Nanobody design against a SpoIIAA-like protein from Oceanibaculum

The nanobody covered a surface of the Oceanibaculum SpoIIAA-like protein where aromatic and aliphatic side chains on helices lie beside loops bearing acidic residues and exposed backbone. Structures and effects on binding were all computed, and none was measured.

Target sequence: MTGRDDDASDRAQARQANDNRSSEIIVSGSADNRVTLSVTGDLLFITVENEAGLSDVRACLQEALSRGMVRTNMLTLVDATRFHGIVEWEVLYDIVKLAPWGSAPPPESRVAYVARDGFFFQLVKIAASIFPRANHRLFTDRLEALDWLREAQLSA

Starting nanobody: QVQLVETGGGLVQAGGSLRLSCAASGSTISDYSMGWFRQAPGKEREFVATIFSVGGSTYYADSVKGRFTISRDNGKNMVYLQMHSLKPEDTAIYYCAAIRGRGTIRAKYFDYWGQGTQVTVSS

Predicted starting complex, target first:
């Protein structure tokens, strides 16, 4: 008789896999100029530090995808408050193809950017033109960005 | 491979206008992000304006926003900086710079530079 033991084992395995995934951190770049990627509470977090570039973002995303850490339409916070590097246009187009952000109508993806550098705000406008199916929004306050992303989680 | 030559500098009274030109040769600039930087005596070279190769978007330093306009004419291989409401603080050598396939406001990343043109704003 398929019973509670089978259900409990499946739930334990699912819980274990989810716990392992949510604790994983991916880093690319150097100690001072790095990108950190993690998944917590079904949100994708990307932090870009100092002169780290889009090549390190691409590397982190490729690894996260290969590990099954991220899905399409994933709600994302990009923390660029300490970013002051360079943007490579070819790499930006490659990141578009990695598709964790909204190629299908529902659910709608949200990408929140936290920055204080006006140059980065202009980069977000370029990204929005390339990722037309994702909602891109700029913030200067991390907590407001998180509130906006959590709003989408509750509505889903 | 790209050579850049600035022209249009000179002496102007405060409140006046100037238009700087940057003529590029050796390659077409359509794939380049173009920038203007300036250096006043005793100061480090600072960012003024850029026009990106992607999307034609522009970005300005806060000190010049609303007064300066960067533009490009890819057909003529030219970049321009239209300067209005000039102030004595705008006095500097102005440099045109180019970087292919990338965007930045950091001078250290630009690959090609002109020799500069002097702008002097008298009070």
């Amino acid at each position: 008789m398929t019973g509670r033991d089978d259900d409990a084992s499946d739930r334990a395995q699912a819980r274990q896999a989810n716990d392992n995934r949510s604790s994983e951190i991916i880093v690319s770049g150097s100690a001072d100029n790095r990108v950190t990627l993690s998944v917590t509470g079904d949100l994708l977090f990307i932090t870009v530090e100092n002169e780290a570039g889009l090549s390190d973002v691409r590397a982190c995303l490729q690894e996260a995808l290969s590990r099954g850490m991220v899905r399409t339409n994933m709600l994302t916070l990009v923390d660029a408050t300490r970013f002051h590097g360079i943007v490579e246009w070819e790499v930006l187009y490659d990141i578009v193809k990695l598709a964790p952000w909204g190629s299908a109508p529902p659910p709608e993806s949200r990408v929140a950017y936290v920055a204080r550098d006006g140059f980065f705000f202009q980069l977000v406008k370029i990204a929005a033109s390339i990722f037309p199916r994702a909602n891109h929004r700029l913030f200067t306050d991390r907590l407001e960005a998180l509130d906006w992303l959590r709003e989408a989680q509750l509505s889903a | 491979q790209v050579q850049l030559v600035e022209t249009g500098g000179g002496l102007v009274q405060a409140g006046g206008s100037l238009r700087l030109s940057c003529a590029a040769s050796g390659s077409t600039i359509s794939d380049y992000s173009m920038g203007w930087f300036r250096q006043a005596p005793g100061k480090e070279r600072e960012f003024v304006a850029t026009i990106f190769s992607v999307g034609g978007s522009t970005y300005y330093a806060d000190s010049v926003k609303g007064r300066f306009t960067i533009s490009r004419d890819n057909g003529k291989n030219m970049v321009y900086l239209q300067m209005h409401s000039l102030k004595p603080e705008d006095t500097a050598i102005y440099y045109c710079a180019a970087i292919r396939g990338r965007g930045t406001i950091r001078a250290k990343y630009f690959d090609y530079w002109g020799q500069g043109t002097q702008v002097t704003v008298s009070s």

Numbering is sequential along each chain and follows no antibody scheme. At the start, the nanobody's CDR2 lay on the target's helical Trp89, Gly118, Phe119 and Ile126. CDR3 followed the target from His84 to Trp89 and also reached Glu51 and Phe119. Each candidate was made by mutating the current lead, the best nanobody so far, and was compared with it.

Candidate 1. Y109W, in CDR3, was predicted to bind far worse. The binder's Tyr109 had hydrogen-bonded to the target's Glu51 and rested against Ile86. Tryptophan is bulkier and lacks the hydroxyl, so it may have suited neither role, although the mutant gave no reliable pose to check.

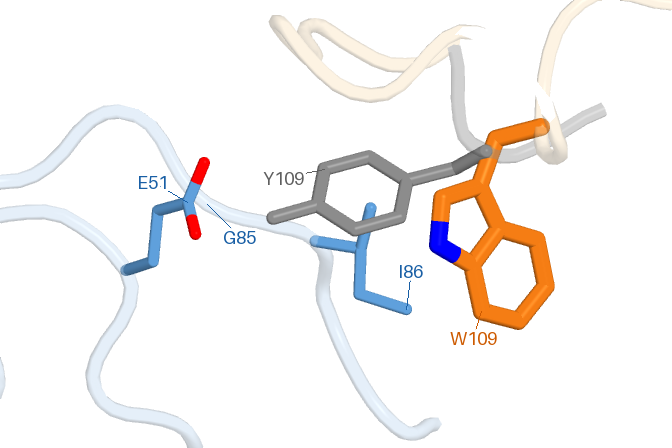
Y109W near the target's Glu51, Gly85 and Ile86, with the old side chain gray, the new one orange and target residues blue. Each close-up shows one of several predicted models, with close polar atoms joined by dashes; the text goes by what most predictions agree on, which may be fewer bonds.

Candidate 2. With G101A, R102K and R106Y in CDR3, the modelled interface improved. The binder's Ala101 and Lys102 kept their backbone hydrogen bonds to the target's Trp89, and Lys102 still lay against Ile86 and Glu88, though without arginine's salt bridge to Glu88. Tyr106 exchanged a salt bridge to the target's Glu51 and hydrogen bonds to His84 for packing on His84, Gly85 and Phe119. No mutation could be credited individually, and all three entered the current lead.

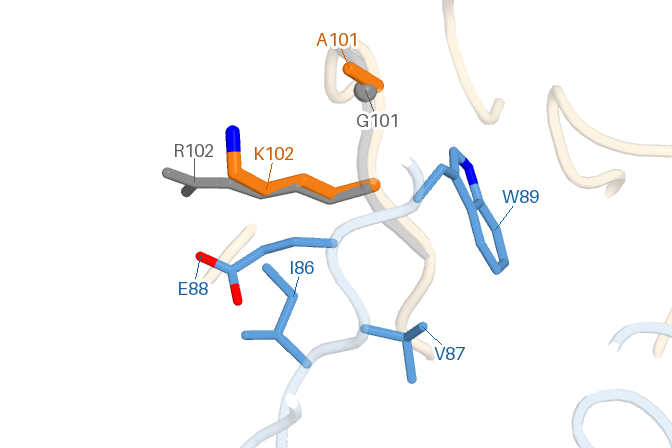
R102K and G101A beside target residues Ile86, Val87, Glu88 and Trp89.

Candidate 3. S33D in CDR1, V54I in CDR2 and K102S in CDR3 were together predicted to destabilize the complex severely. The binder's Ser33 had grazed the target's Trp89, Val54 had packed against it, and Lys102 had covered Ile86 and Glu88. A charge near the tryptophan or the loss of lysine's long chain could have been responsible, but no dependable pose emerged.

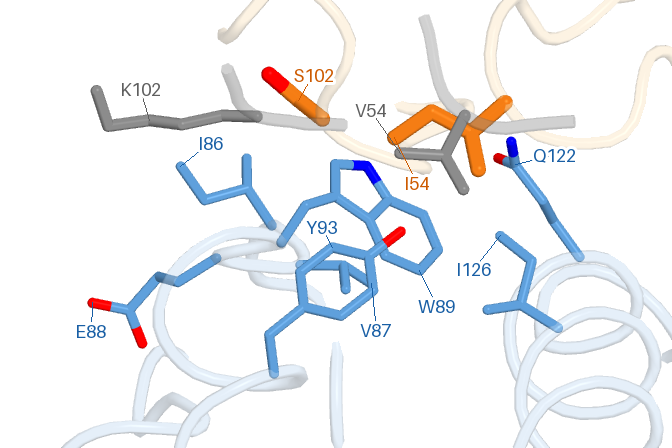
K102S and V54I with the target's Ile86, Glu88, Trp89, Tyr93 and Ile126.

Candidate 4. V54N made the modelled interface deteriorate sharply, leaving the binder's placement uncertain. A polar amide was probably a poor substitute for valine against the ring of the target's Trp89.

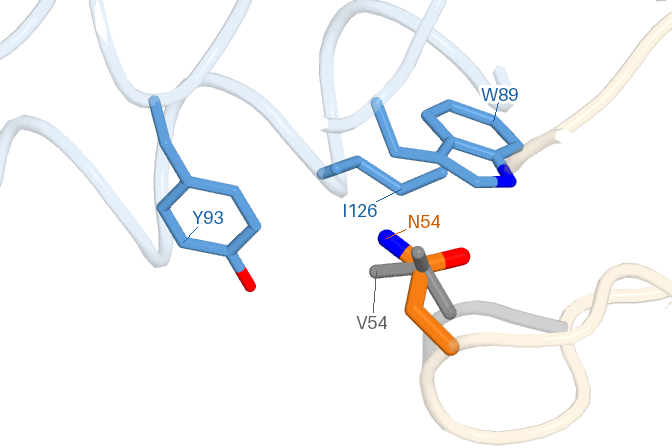
V54N laid onto the earlier pose, near target Trp89, Tyr93 and Ile126.

Candidate 5. Y106M was predicted to bind much worse and could not be placed reliably. The binder's tyrosine had lain against the target's His84, Gly85 and Phe119, but these contacts did not explain why methionine fared so poorly.

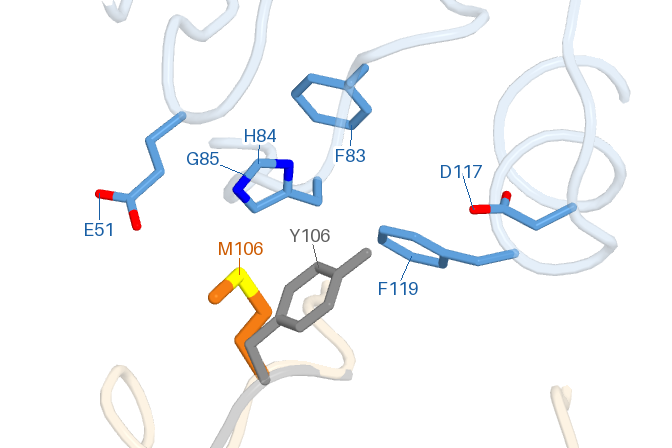
Y106M laid onto the earlier pose, near target His84, Gly85 and Phe119.

Candidate 6. V54I alone was predicted to stabilize the complex. Where the binder's valine had packed only on the target's Trp89, isoleucine also reached Tyr93 and Ile126, apparently filling more of the hydrophobic surface between the helices. It joined the current lead. The result also suggested that candidate 3 had suffered from S33D, K102S or the combination.

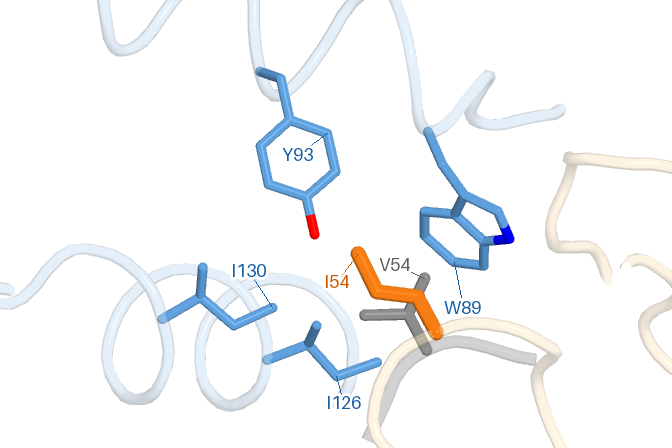
V54I among the target's Trp89, Tyr93, Ile126 and Ile130.

Candidate 7. I105G, in CDR3, caused a large deterioration of the modelled interface, with no trustworthy pose. Glycine removed the side chain that had rested on the target's Phe119 and may also have loosened the binder's loop.

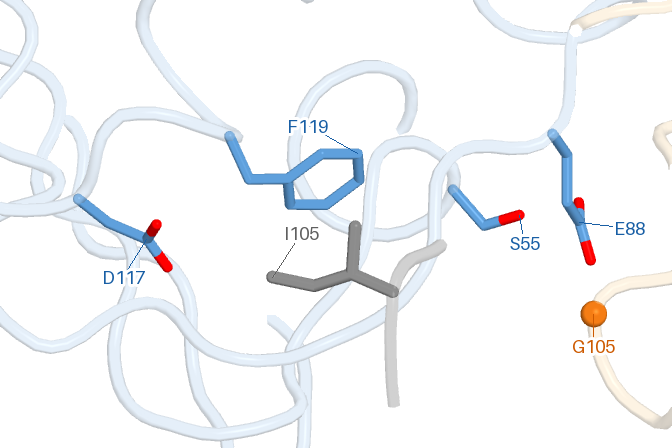
I105G laid onto the earlier pose, near target Asp117 and Phe119.

Candidate 8. I105K was predicted to bind far worse, and its pose was unresolved. Although the target's Asp117 lay nearby, a flexible, charged chain evidently could not replace compact hydrophobic packing on Phe119.

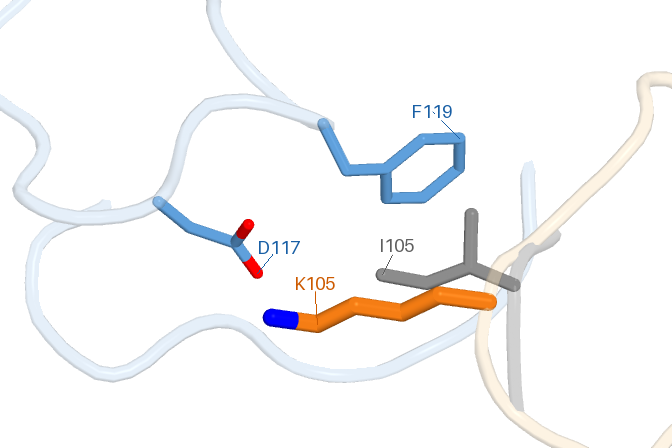
I105K laid onto the earlier pose, beside target Asp117 and Phe119.

Candidate 9. Combining F52I in CDR2 with A101I and T104W in CDR3 was predicted to destabilize the complex greatly. The binder's Phe52 had spanned the target's Trp89, Phe119 and Ile126. Ala101 had hydrogen-bonded to the backbone of target Trp89, and Thr104 to that of Gly85 while touching Ile86. Losing the ring or crowding CDR3 were both plausible causes, and no reliable pose was available to distinguish them.

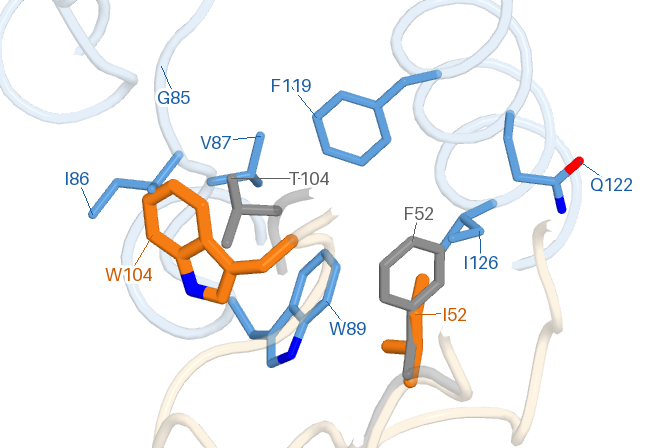
T104W and F52I laid onto the earlier pose, with target Gly85, Ile86, Trp89, Phe119 and Ile126.

Candidate 10. Under S33Y, K102W and K108H, the modelled interface deteriorated severely and the binder had no settled position. Large rings replaced the binder's Ser33, at the edge of the target's Trp89, and Lys102, over Ile86 and Glu88. In CDR3, mostly neutral histidine replaced the lysine that had formed a salt bridge with the target's Glu51. Bulk, lost charge or both may have mattered.

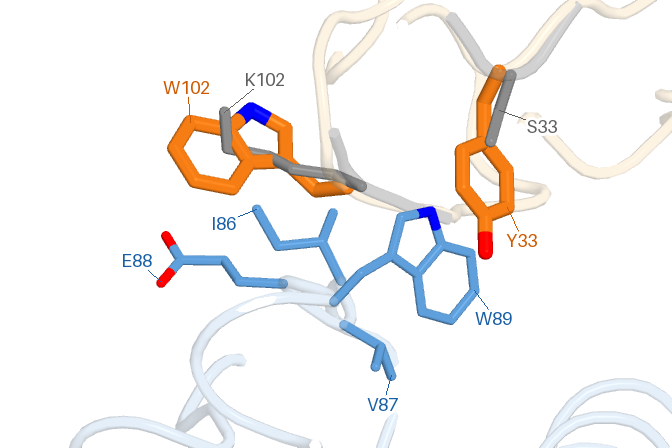
K102W and S33Y laid onto the earlier pose, with target Ile86, Glu88 and Trp89.

Candidate 11. G103F, in CDR3, was predicted to bind far worse. The residue kept its backbone hydrogen bond to the target's Val87, and the new ring packed on Val87, Trp89, Phe119, Leu123 and Ile126. However, the binder's Phe52 left Trp89 and picked up Gln122, Ile54 lost Tyr93, and Lys102 lost its backbone bond to Trp89. The ring seemed to win its contacts by displacing its neighbours.

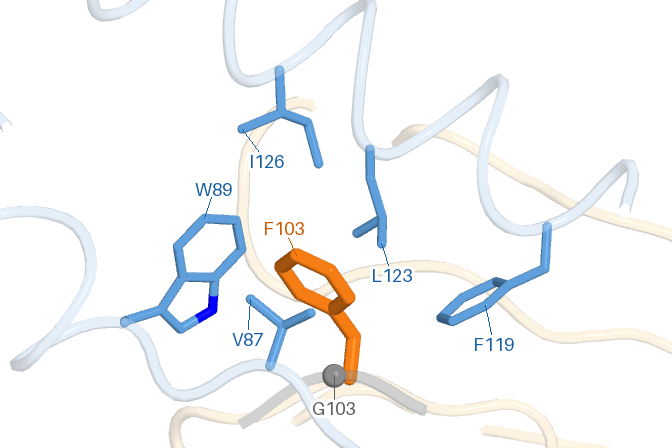
G103F among target residues Val87, Trp89, Phe119, Leu123 and Ile126.

Candidate 12. G55L, in CDR2, improved the modelled interface. Glycine had made no lasting contact, whereas leucine packed on the target's Ile126, and the binder's Ser57 gained contact with Gln122. Leucine probably extended the hydrophobic cover at a rim with room to spare. This candidate became the current lead.

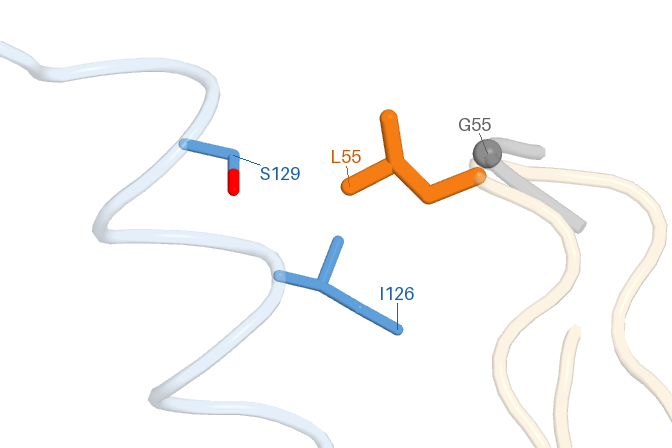
G55L beside the target's Ile126 and Ser129.

Candidate 13. Y106K left predicted binding about the same. Lysine still touched the target's His84 and added hydrogen bonds to its side chain and backbone, but gave up Gly85 and Phe119. The binder's Thr104 and Tyr109 also lost the target's Gly85, and Ser57 lost Gln122. Gains and losses may have cancelled, and the current lead kept tyrosine.

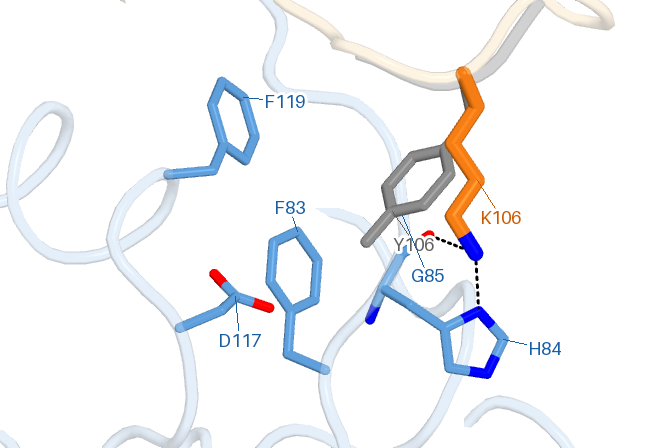
Y106K near target His84, Gly85, Asp117 and Phe119.

Candidate 14. After I105V, the modelled interface was essentially unchanged. Valine still packed on the target's Phe119, although the binder's Ser57 lost contact with Gln122. Unlike glycine or lysine, a smaller branched hydrophobe appeared sufficient. Isoleucine stayed in the current lead.

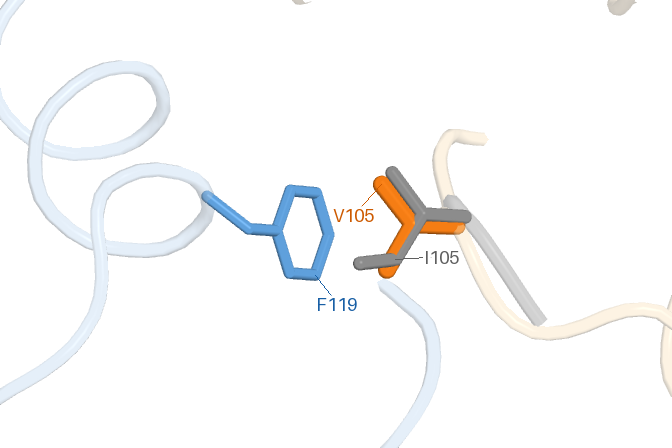
I105V against the target's Phe119.

Candidate 15. I54S was predicted to destabilize the complex. Serine touched the target's Trp89 but no longer reached Tyr93 or Ile126, and the binder's Ser57 came away from Gln122 and Ile126. This again pointed to a need for hydrophobic bulk, though the contacts did not show why serine cost less than asparagine had in an earlier lead.

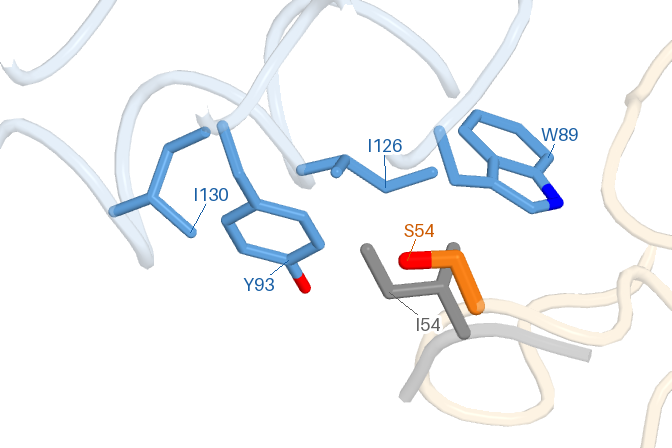
I54S with target residues Trp89, Tyr93, Ile126 and Ile130.

Candidate 16. S33I was predicted to bind much worse and yielded no credible pose. The binder's serine had only brushed the target's Trp89, so lost contact was an unlikely explanation. A larger side chain may have crowded the binding loops, which would also fit the candidates carrying aspartate or tyrosine here.

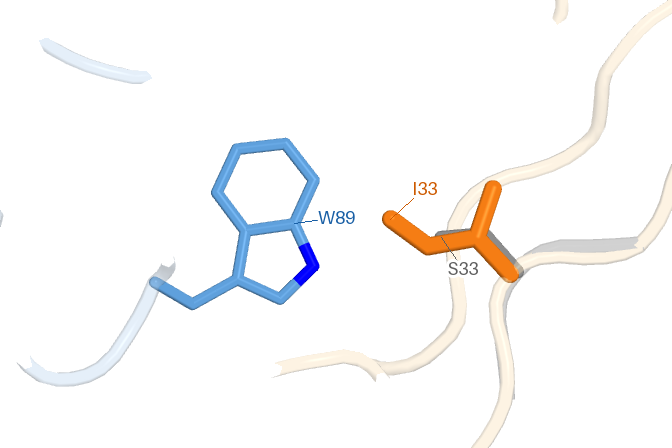
S33I laid onto the earlier pose, beside target Trp89.

Candidate 17. F52D, S53N and T58R, all in CDR2, made the modelled interface deteriorate steeply, with no reliable placement. The binder's Phe52 had packed on the target's Trp89, Phe119 and Ile126, Ser53 had hydrogen-bonded to Trp89, and Thr58 had skimmed Gln122. A carboxylate facing that hydrophobic patch was the likeliest cause, but it was not tested alone.

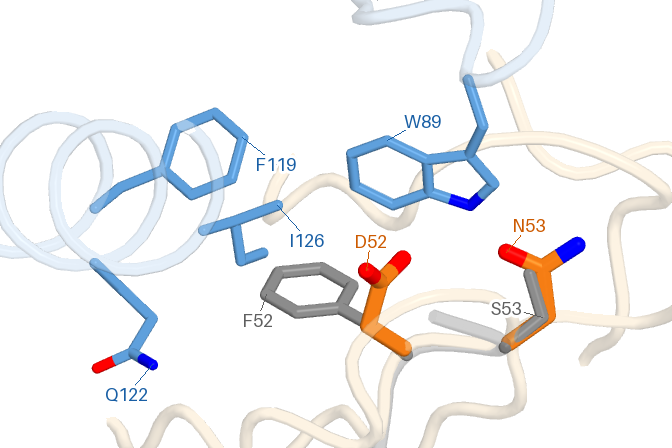
F52D and S53N laid onto the earlier pose, with target Trp89, Phe119, Gln122 and Ile126.

Candidate 18. Y106E had little effect on predicted binding. Glutamate gave up tyrosine's packing and sat near the like charge of the target's Glu51, while the binder's Thr104 and Tyr109 lost their contacts with Gly85. The contacts did not explain why this was tolerated when methionine, in an earlier lead, had not been. The mutation was not kept.

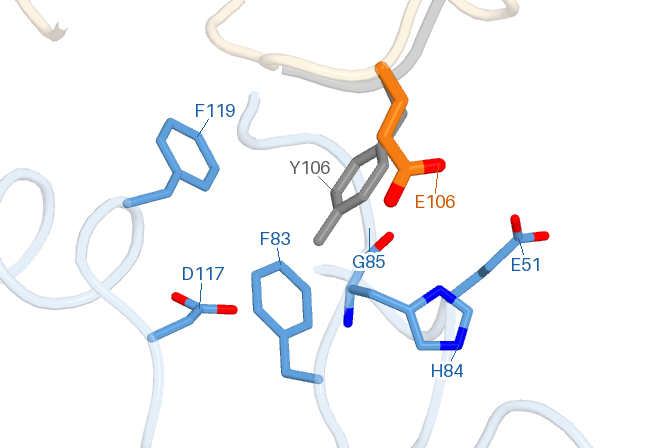
Y106E near the target's Glu51, His84, Gly85 and Phe119.

The best design was candidate 12, carrying V54I, G55L, G101A, R102K and R106Y. It was predicted to bind far better than the starting nanobody, with moderate confidence in its modelled interface.

Final nanobody: QVQLVETGGGLVQAGGSLRLSCAASGSTISDYSMGWFRQAPGKEREFVATIFSILGSTYYADSVKGRFTISRDNGKNMVYLQMHSLKPEDTAIYYCAAIRAKGTIYAKYFDYWGQGTQVTVSS

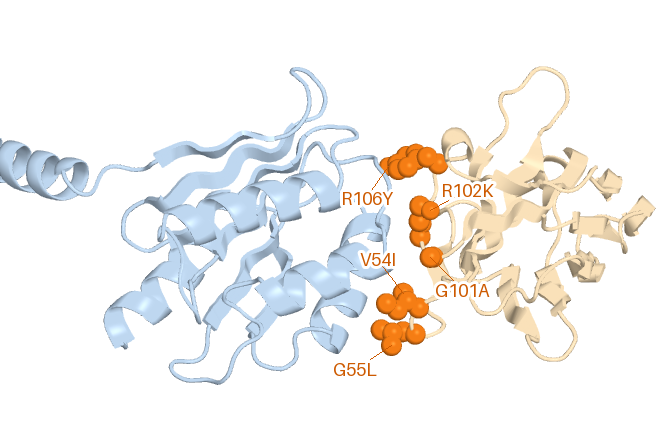
The final complex, with the target pale blue, the binder pale orange and side chains that differ from the start as orange spheres.

Overall, the predictions favored hydrophobic cover of the target's Trp89, Tyr93, Phe119 and Ile126. On the binder, this meant isoleucine at 54, leucine at 55 and isoleucine or valine at 105, alongside Phe52, which was never mutated alone. Along the target's stretch from Gly85 to Trp89, they favored a close-fitting CDR3, with hydrogen bonds from binder residues 101 to 104 and glycine at 103. Lys108 and Tyr109 remained the partners of the target's Glu51. Binder position 106 accepted tyrosine, lysine or glutamate and followed no simple rule. The predictions argued against polar residues at 54, glycine or lysine at 105, tryptophan at 109, and added bulk at 33 or 103, even where it made new contacts.